Side-chain edits in a minibinder designed against a Parabasalia HPt domain

The target was an HPt domain-containing protein from Parabasalia, and the sequence used may represent one domain of it. The site was a largely helical surface with an acidic patch, a stretch of small and nonpolar residues, and a group of histidines and basic residues.

Target sequence: MTRESLREEPVIDEEIVEQNLELMDAKFPDELMEEWNVTIIPLIHEVIDNFAKLDDMDCYQKAHKCAGSALQIGANQLGQALRTVSHLRKGGQFEPAKEIMEDVPGYLEAFEKIVAESK

Starting 83-residue minibinder: PSLEEQIAAIKAEMDEKDARAAALAREQYRRDLREDEERGLAGGERGEELRRFHRSQLFASLGQIWQEVDDEFMERVEEAEAQ

This is the structural model for those sequences.
Amino acid sequence: MTRESLREEPVIDEEIVEQNLELMDAKFPDELMEEWNVTIIPLIHEVIDNFAKLDDMDCYQKAHKCAGSALQIGANQLGQALRTVSHLRKGGQFEPAKEIMEDVPGYLEAFEKIVAESK
Amino acid sequence: PSLEEQIAAIKAEMDEKDARAAALAREQYRRDLREDEERGLAGGERGEELRRFHRSQLFASLGQIWQEVDDEFMERVEEAEAQ
Repeated sequence: MTRESLREEPVIDEEIVEQNLELMDAKFPDELMEEWNVTIIPLIHEVIDNFAKLDDMDCYQKAHKCAGSALQIGANQLGQALRTVSHLRKGGQFEPAKEIMEDVPGYLEAFEKIVAESK
Repeated sequence: PSLEEQIAAIKAEMDEKDARAAALAREQYRRDLREDEERGLAGGERGEELRRFHRSQLFASLGQIWQEVDDEFMERVEEAEAQ
């Protein structure tokens, strides 16, 4: 995906969030949000803050883990962006990955706002 | 087909594989909940513990499915790029 197409992605995967609500009576189940808040959000910040210092394999592995967790909880835009960053870094394409990574803090903020409003 | 077209076809195939496996995992979760009710185990604190266990198992399965599918996607993309 491109930087431009990622900006147009829905913030939320509505299908996942509605399935969680139907099956578990919660759009964002505690079992997922605990790992998200304790482990994944700090890891996202580590990737953001240290992006230029992380070598390609380290950045790939960390962004890949964050992407999987984000997509699992319905953070579509954020998850697709982190997935794209992880794939680009694995391929040694630092500059395209950096451009997308510049948008990631905004994607995280957008998702977290929706989570906060759902409480 | 162009490299771009090959990658798009691989992605579509992987997205379908992920969706099918995830749907089966969610169906199993629905079955687990029905079985708890049929066995009279759904009530009270113990019923809530069982539901939390089932949710944890579902989320572990979904995470594993995604990781395996994305790993396969990247492997197939690398193969296409090497040709």

All structures were predicted, and every binding outcome was computed from those modelled interfaces rather than measured. Each mutant was made from the best design so far, called the template, and compared with it. Target residues are always marked as such, and all others belong to the binder, which met the target through its first and second helices.

The first mutant was E48A/S56R, both in helix 2, where E48 had no consistent target contact and S56 grazed target E31. With these edits, predicted binding rose relative to the starting design, and the mutant became the template. A48 still had no steady contact, whereas R56 lay against target E31. A long, positive side chain plausibly suited this acidic patch, although the two edits were not separated.

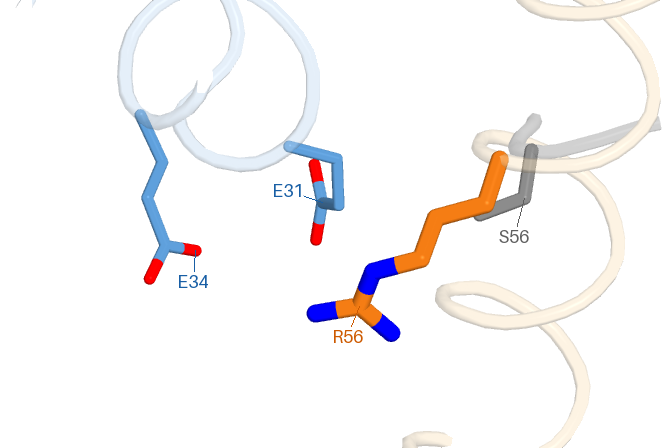
S56R beside target E31 and E34, with the old side chain in gray, the new one in orange and target residues in blue. In every panel, a dashed line is a polar contact in that particular model; a bond that most other predictions lack is treated as absent in the text.

R56F/L58R replaced that arginine on target E31 and a helix 2 leucine that brushed target M24. Recognition of the target was predicted to deteriorate sharply should these edits be made, and the template was kept. The mutant could not be placed reliably on the target, leaving no contacts to interpret. Removing a charge near acidic residues and adding one near a methionine may both have been unfavorable.

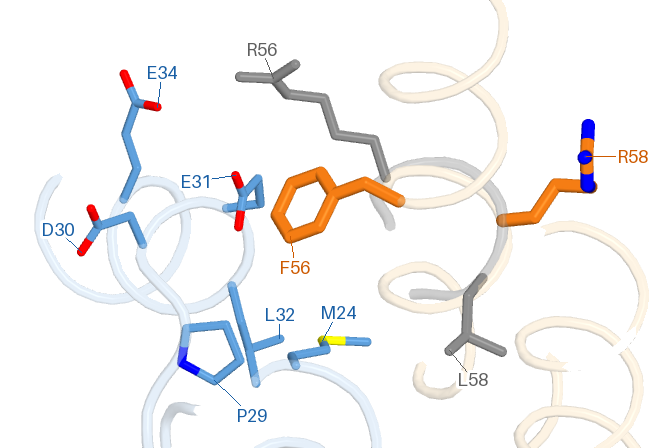
R56F/L58R laid onto the template's pose, with target M24, P29, D30, E31, L32 and E34.

A22M/F73Y changed a helix 1 alanine with no regular partner and a helix 2 phenylalanine resting on target H87. As a result, predicted affinity increased, and both edits were carried forward. M22 reached target Q72, while Y73 only skimmed target R83. Elsewhere, F59 gained packing against target E35, S69 and Q72, and K11 no longer sat near the like charge of target R83. A closer fit around target Q72 may have helped, but neither edit could be credited alone.

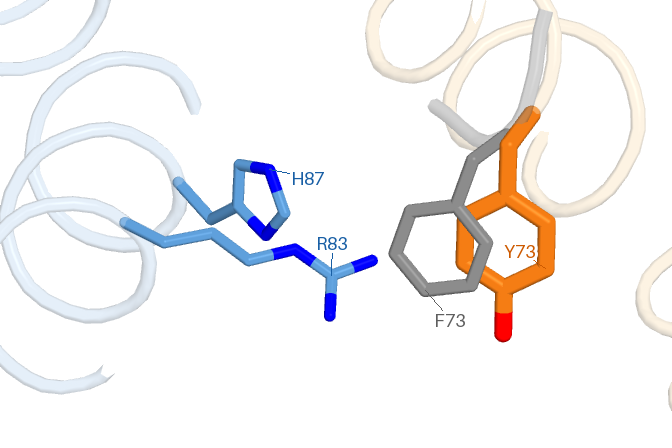
F73Y with target R83 and H87.

M22F/R55Y altered the methionine on target Q72 and a helix 2 arginine that hydrogen-bonded to the backbone of target M24 and formed a salt bridge with target E31. The change was predicted to hurt binding severely and was discarded. F22 had no steady contact, while Y55 hydrogen-bonded to target N20 and lay against target L23, M24, P29 and L32. This new packing apparently could not replace what the arginine and methionine had supplied.

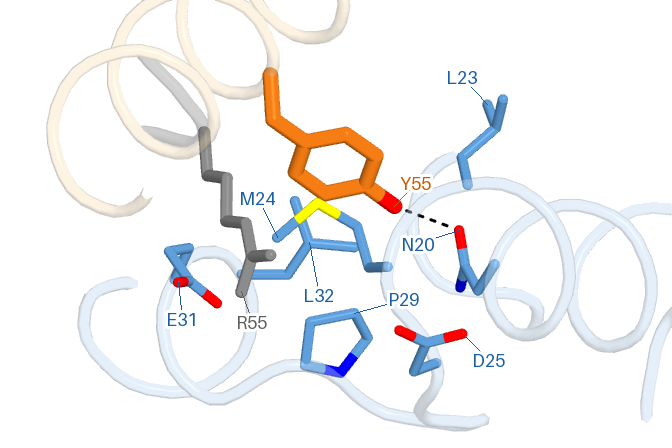
R55Y among target N20, L23, M24, D25, P29, E31 and L32.

R52Q/D70S lay in helix 2, where R52 rested on target E31, and D70 hydrogen-bonded to target H64 and H87 and formed a salt bridge with target R83. Modelled binding fell far below that of the template, which was retained. Q52 still touched target E31, but S70 kept only target H64 as a partner. Loss of the carboxylate network was a likely cause, though the charge at position 52 was also removed.

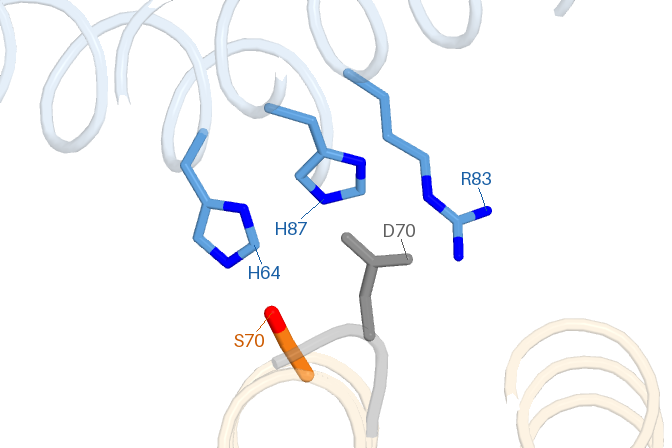
D70S with target H64, R83 and H87.

L58M/Y73R replaced two helix 2 residues in slight contact with target M24 and R83, respectively. Recognition was expected to deteriorate with these edits, and they were not kept. M58 settled against target L23, and R73 placed its positive charge near target R83. Repulsion between the arginines offered one explanation, alongside the loss of F59 packing against target E35 and S69.

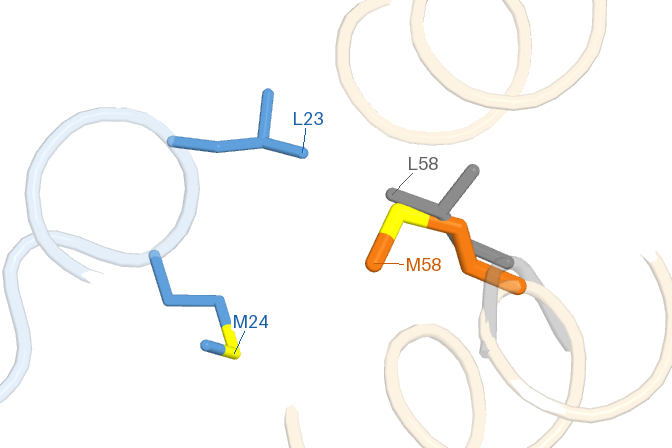
L58M with target L23 and M24.

G63S added a side chain where helix 2 passed lightly over target G68 and Q72. As a result of this single edit, computed affinity increased, and the mutant became the template. S63 made only glancing contact with target G68, S69 and Q72, while M74 gained contact with target K90. The contacts explained little, but a small side chain may have steadied the helix or filled a narrow gap better than glycine.

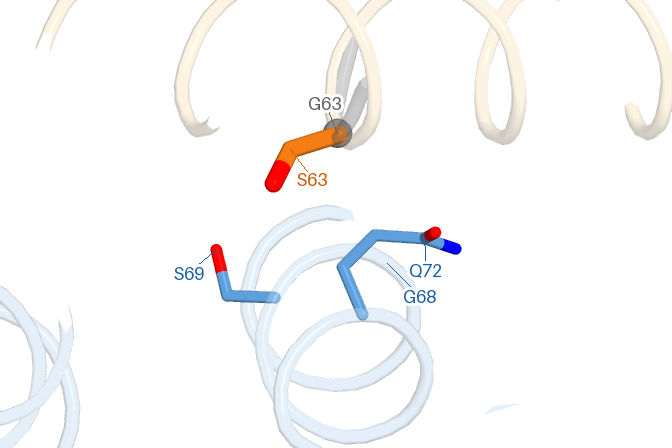
G63S facing target G68, S69 and Q72.

W66H/D70Q changed a helix 2 tryptophan spread over target H64, A67, G68, L71 and R83, together with the aspartate linking target H64, R83 and H87. The change greatly hurt predicted binding, so the template stood. H66 held only target L71, and Q70 touched target H64 and R83 without the former hydrogen bonds or salt bridge. Either the smaller ring or the missing charge could have been responsible.

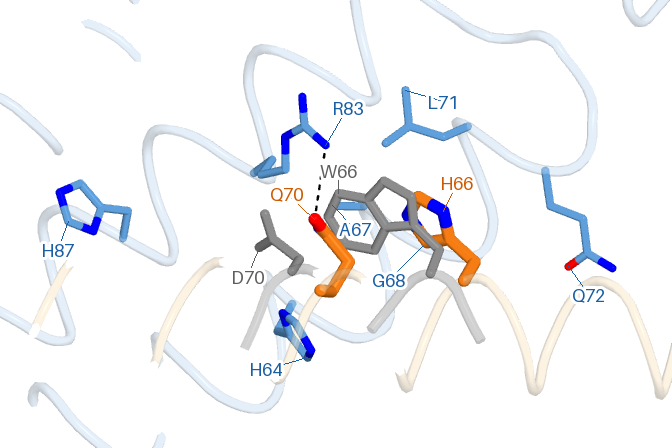
W66H/D70Q with target H64, A67, G68, L71, Q72, R83 and H87.

R26W/L62Q replaced a helix 1 arginine, which hydrogen-bonded to target Q19 and leaned on target L23, and a helix 2 leucine against target Q72. Predicted binding was far down on the template, and neither edit was adopted. W26 covered target Q19, L23 and M24, and Q62 hydrogen-bonded to target Q72. However, M22 lost target Q72 and R55 lost a salt bridge that it made with target D25 in the template, suggesting that the new contacts came at a cost elsewhere.

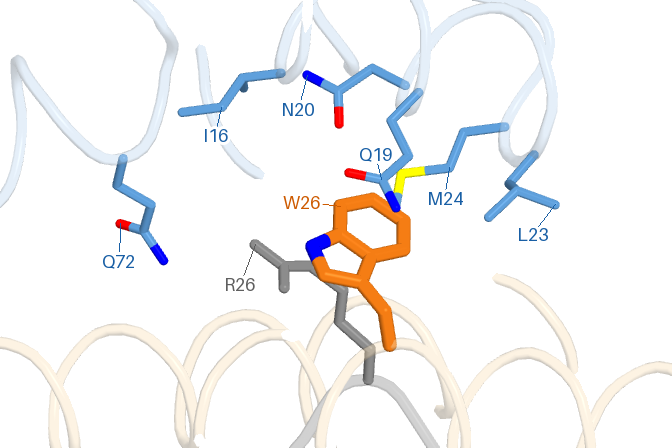
R26W among target I16, Q19, N20, L23, M24 and Q72.

Q67H/D70N altered a helix 2 glutamine lying on target H64 and K65, and the aspartate bonded to target H64, R83 and H87. With these edits made, modelled recognition deteriorated steeply, and the template was unchanged. H67 and N70 each contacted only target H64. Asparagine is nearly the shape of aspartate, so the result pointed to the lost charge, although Q67H may have contributed.

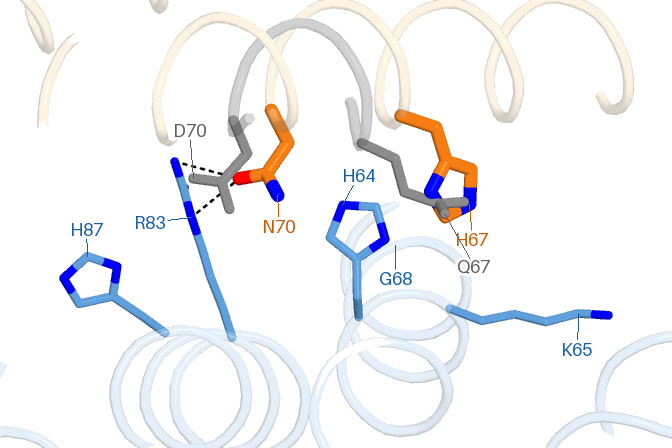
Q67H/D70N with target H64, K65, G68, R83 and H87.

W66Q alone removed the indole ring covering target H64, A67, G68, L71 and R83. Predicted affinity decreased greatly as a result, and tryptophan was kept. Q66 reached only target G68 and L71, and the salt bridge from D70 to target R83 disappeared. The small target residues A67 and G68 probably left room for a broad, flat ring, which may also have held target R83 in place for the aspartate.

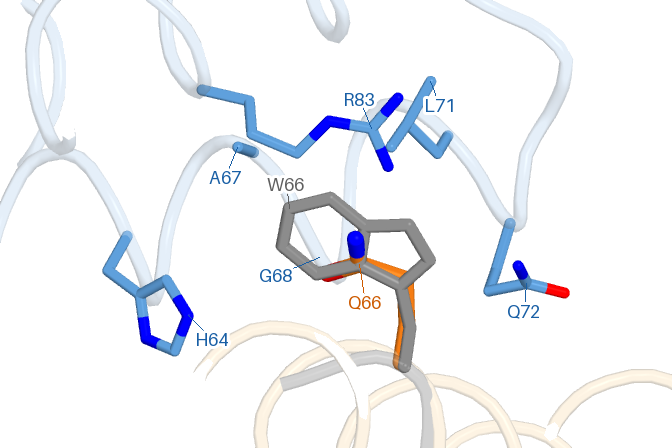
W66Q with target H64, A67, G68, L71, Q72 and R83.

R52K/D71V changed the arginine on target E31 and a helix 2 aspartate hydrogen-bonded to target Y60. The change was about neutral for predicted binding and was not carried forward. K52 preserved both the charge and the contact, while V71 just grazed target Y60 and H64. The hydrogen bond to target Y60 therefore appeared dispensable, unless the edits offset each other.

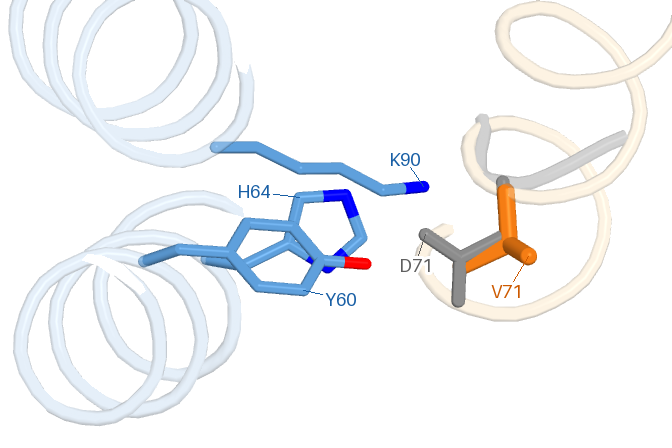
D71V with target Y60, H64 and K90.

R26L/M74Y replaced the arginine at target Q19 and L23 and a helix 2 methionine nestled against target Y60, H87 and K90. Computed binding went down relative to the template, which stayed in place. L26 lost the hydrogen bond and scarcely met target Q19 and L23, while Y74 retained only target H87. Long, flexible side chains may have followed these surfaces better than a shorter leucine or a rigid ring.

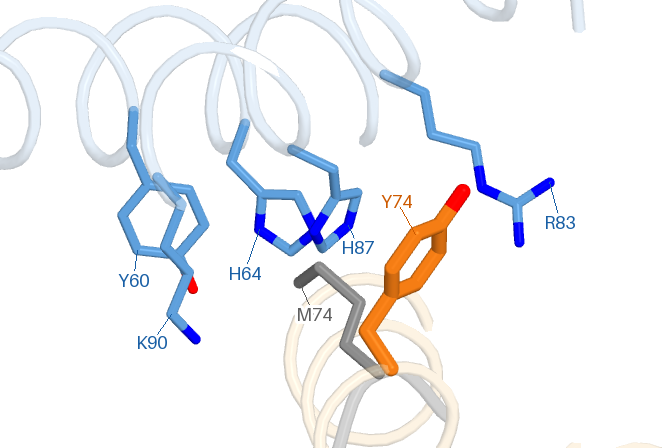
M74Y with target Y60, H64, R83, H87 and K90.

R56Y/L62I changed the arginine that lay on target E31 and formed a salt bridge with target E34, along with the leucine on target Q72. Were these edits made, recognition was predicted to deteriorate greatly, so both were left out. Y56 kept target E31 but exchanged the salt bridge for a hydrogen bond, and I62 still touched target Q72. Weaker attraction to the acidic patch, where R55 also lost target D25, or a poorer fit of the β-branched isoleucine could have accounted for the drop.

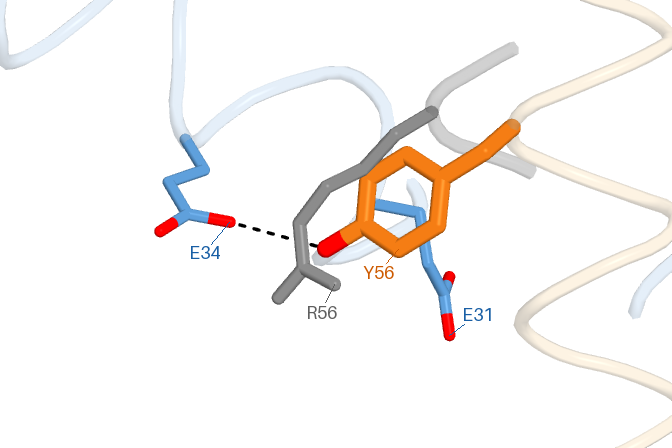
R56Y with target E31 and E34.

L62K/D70M replaced the same leucine on target Q72 and the aspartate engaging target H64, R83 and H87. As a result, modelled affinity decreased sharply, and the mutant was set aside. K62 remained against target Q72, but M70 merely rested on target H64. Methionine could not reproduce the polar network, which probably mattered, though the effect of a new charge at position 62 was unresolved.

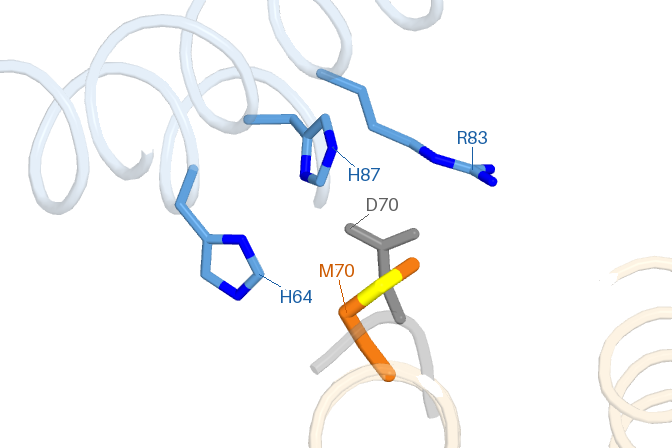
D70M with target H64, R83 and H87.

S63H/M74T enlarged the serine near target G68, S69 and Q72 and shortened the methionine on target Y60, H87 and K90. The change was predicted to hurt binding badly, and the template was retained. H63 pressed on target G68 and T74 hydrogen-bonded to target H87, while M22, Y29 and R55 each lost an interaction. The histidine may have crowded a close approach between the helices, and the threonine gave up packing that may also have counted.

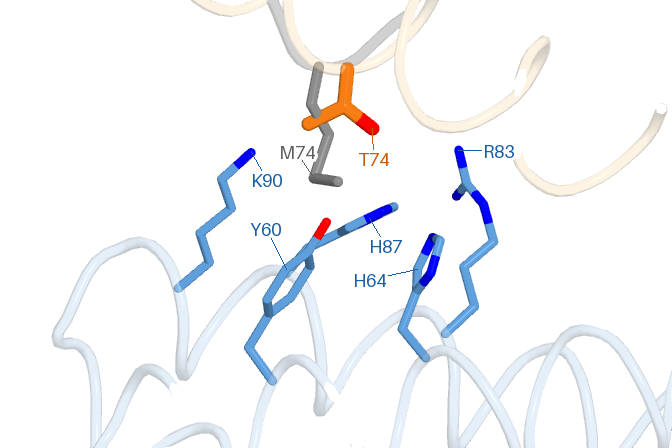
M74T with target Y60, H64, R83, H87 and K90.

R30K/D70L altered a helix 1 arginine against target L23 and the aspartate held by target H64, R83 and H87. Predicted binding dropped far below the template's, and the edits were discarded. K30 kept its contact and L70 lay against target H64, A67 and R83, but the binder shifted on the target. Nonpolar packing seemed a poor substitute for the aspartate's bonds, although D70L was not tested alone.

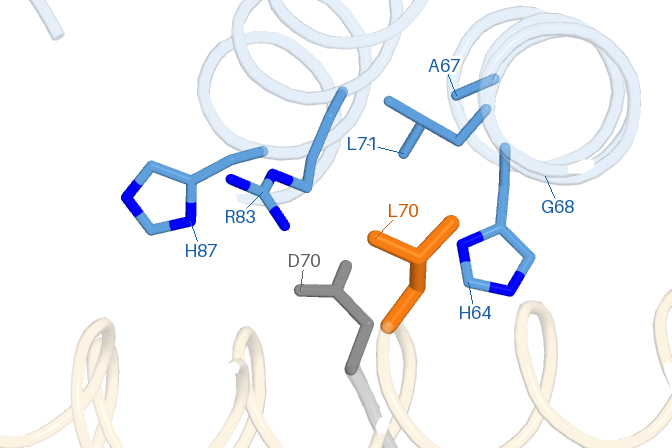
D70L with target H64, A67, G68, L71, R83 and H87.

D70Q, now on its own, replaced the carboxylate bonded to target H64, R83 and H87 with a longer, neutral amide. Recognition was expected to deteriorate severely with this edit, and aspartate was kept. Q70 touched target H64 and hydrogen-bonded to target R83, but lacked the salt bridge and the hydrogen bonds to the histidines. This isolated position 70 and, consistent with every other replacement there, suggested a need for a short, negatively charged side chain.

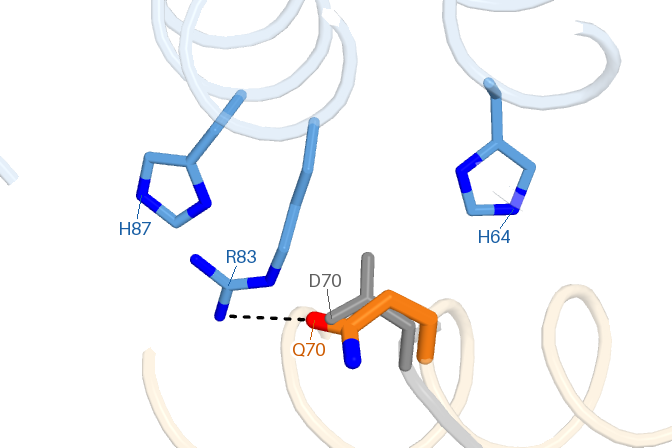
D70Q with target H64, R83 and H87.

S63A removed the hydroxyl from the serine that skimmed target G68, S69 and Q72. Predicted affinity held at about the same level, and serine remained in the template. A63 made the same light contacts. The earlier gain over glycine therefore probably came from having a small side chain rather than from the hydroxyl.

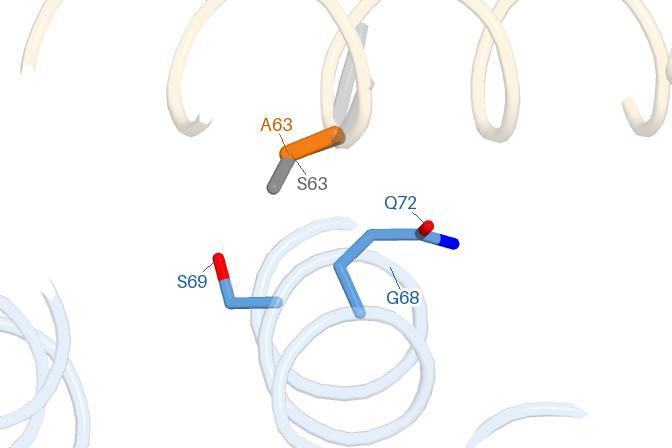
S63A facing target G68, S69 and Q72.

The best design overall carried A22M/E48A/S56R/G63S/F73Y. Its predicted binding was far better than that of the starting design, and its interface was modelled with confidence.

Final sequence: PSLEEQIAAIKAEMDEKDARAMALAREQYRRDLREDEERGLAGGERGAELRRFHRRQLFASLSQIWQEVDDEYMERVEEAEAQ

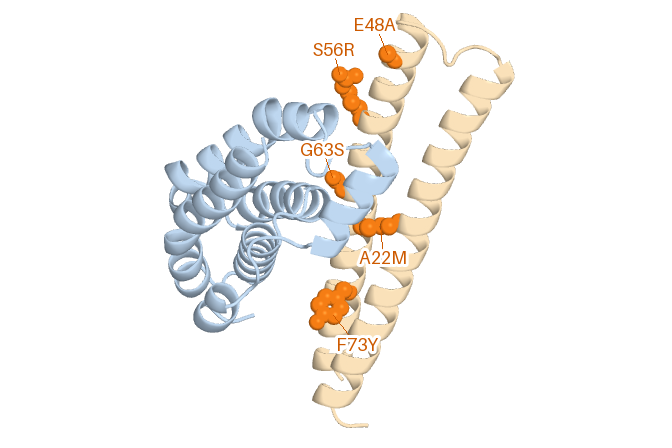
The whole final complex, with the target in pale blue, the binder in pale orange and side chains that differ from the start as orange spheres.

The predictions most clearly favored two helix 2 residues, each supported by a single-edit mutant: a broad tryptophan at position 66 over target A67, G68 and L71, and an aspartate at 70 among target H64, R83 and H87. At position 63, facing target G68, they favored serine or alanine over glycine. Paired edits suggested, less firmly, arginines at 55 and 56 for the acidic target residues D25, E31 and E34, methionine at 22 and leucine at 62 against target Q72, arginine at 26 for target Q19, and methionine at 74 against target Y60, H87 and K90. F59 packed extensively against target L32, E35, S69, Q72 and I73 but was never edited. Positions 52 and 71 tolerated lysine and valine together.

The predictions argued against shrinking the side chain at 66 or neutralizing the one at 70. With the caution due to paired edits, they also disfavored aromatic rings in place of the arginines at 26, 55 and 56, a bulky residue at 63, and a positive charge at 73 near target R83. Mutants often gained contacts while losing predicted affinity, so matching charge and shape appeared to matter more than simply touching more of the target.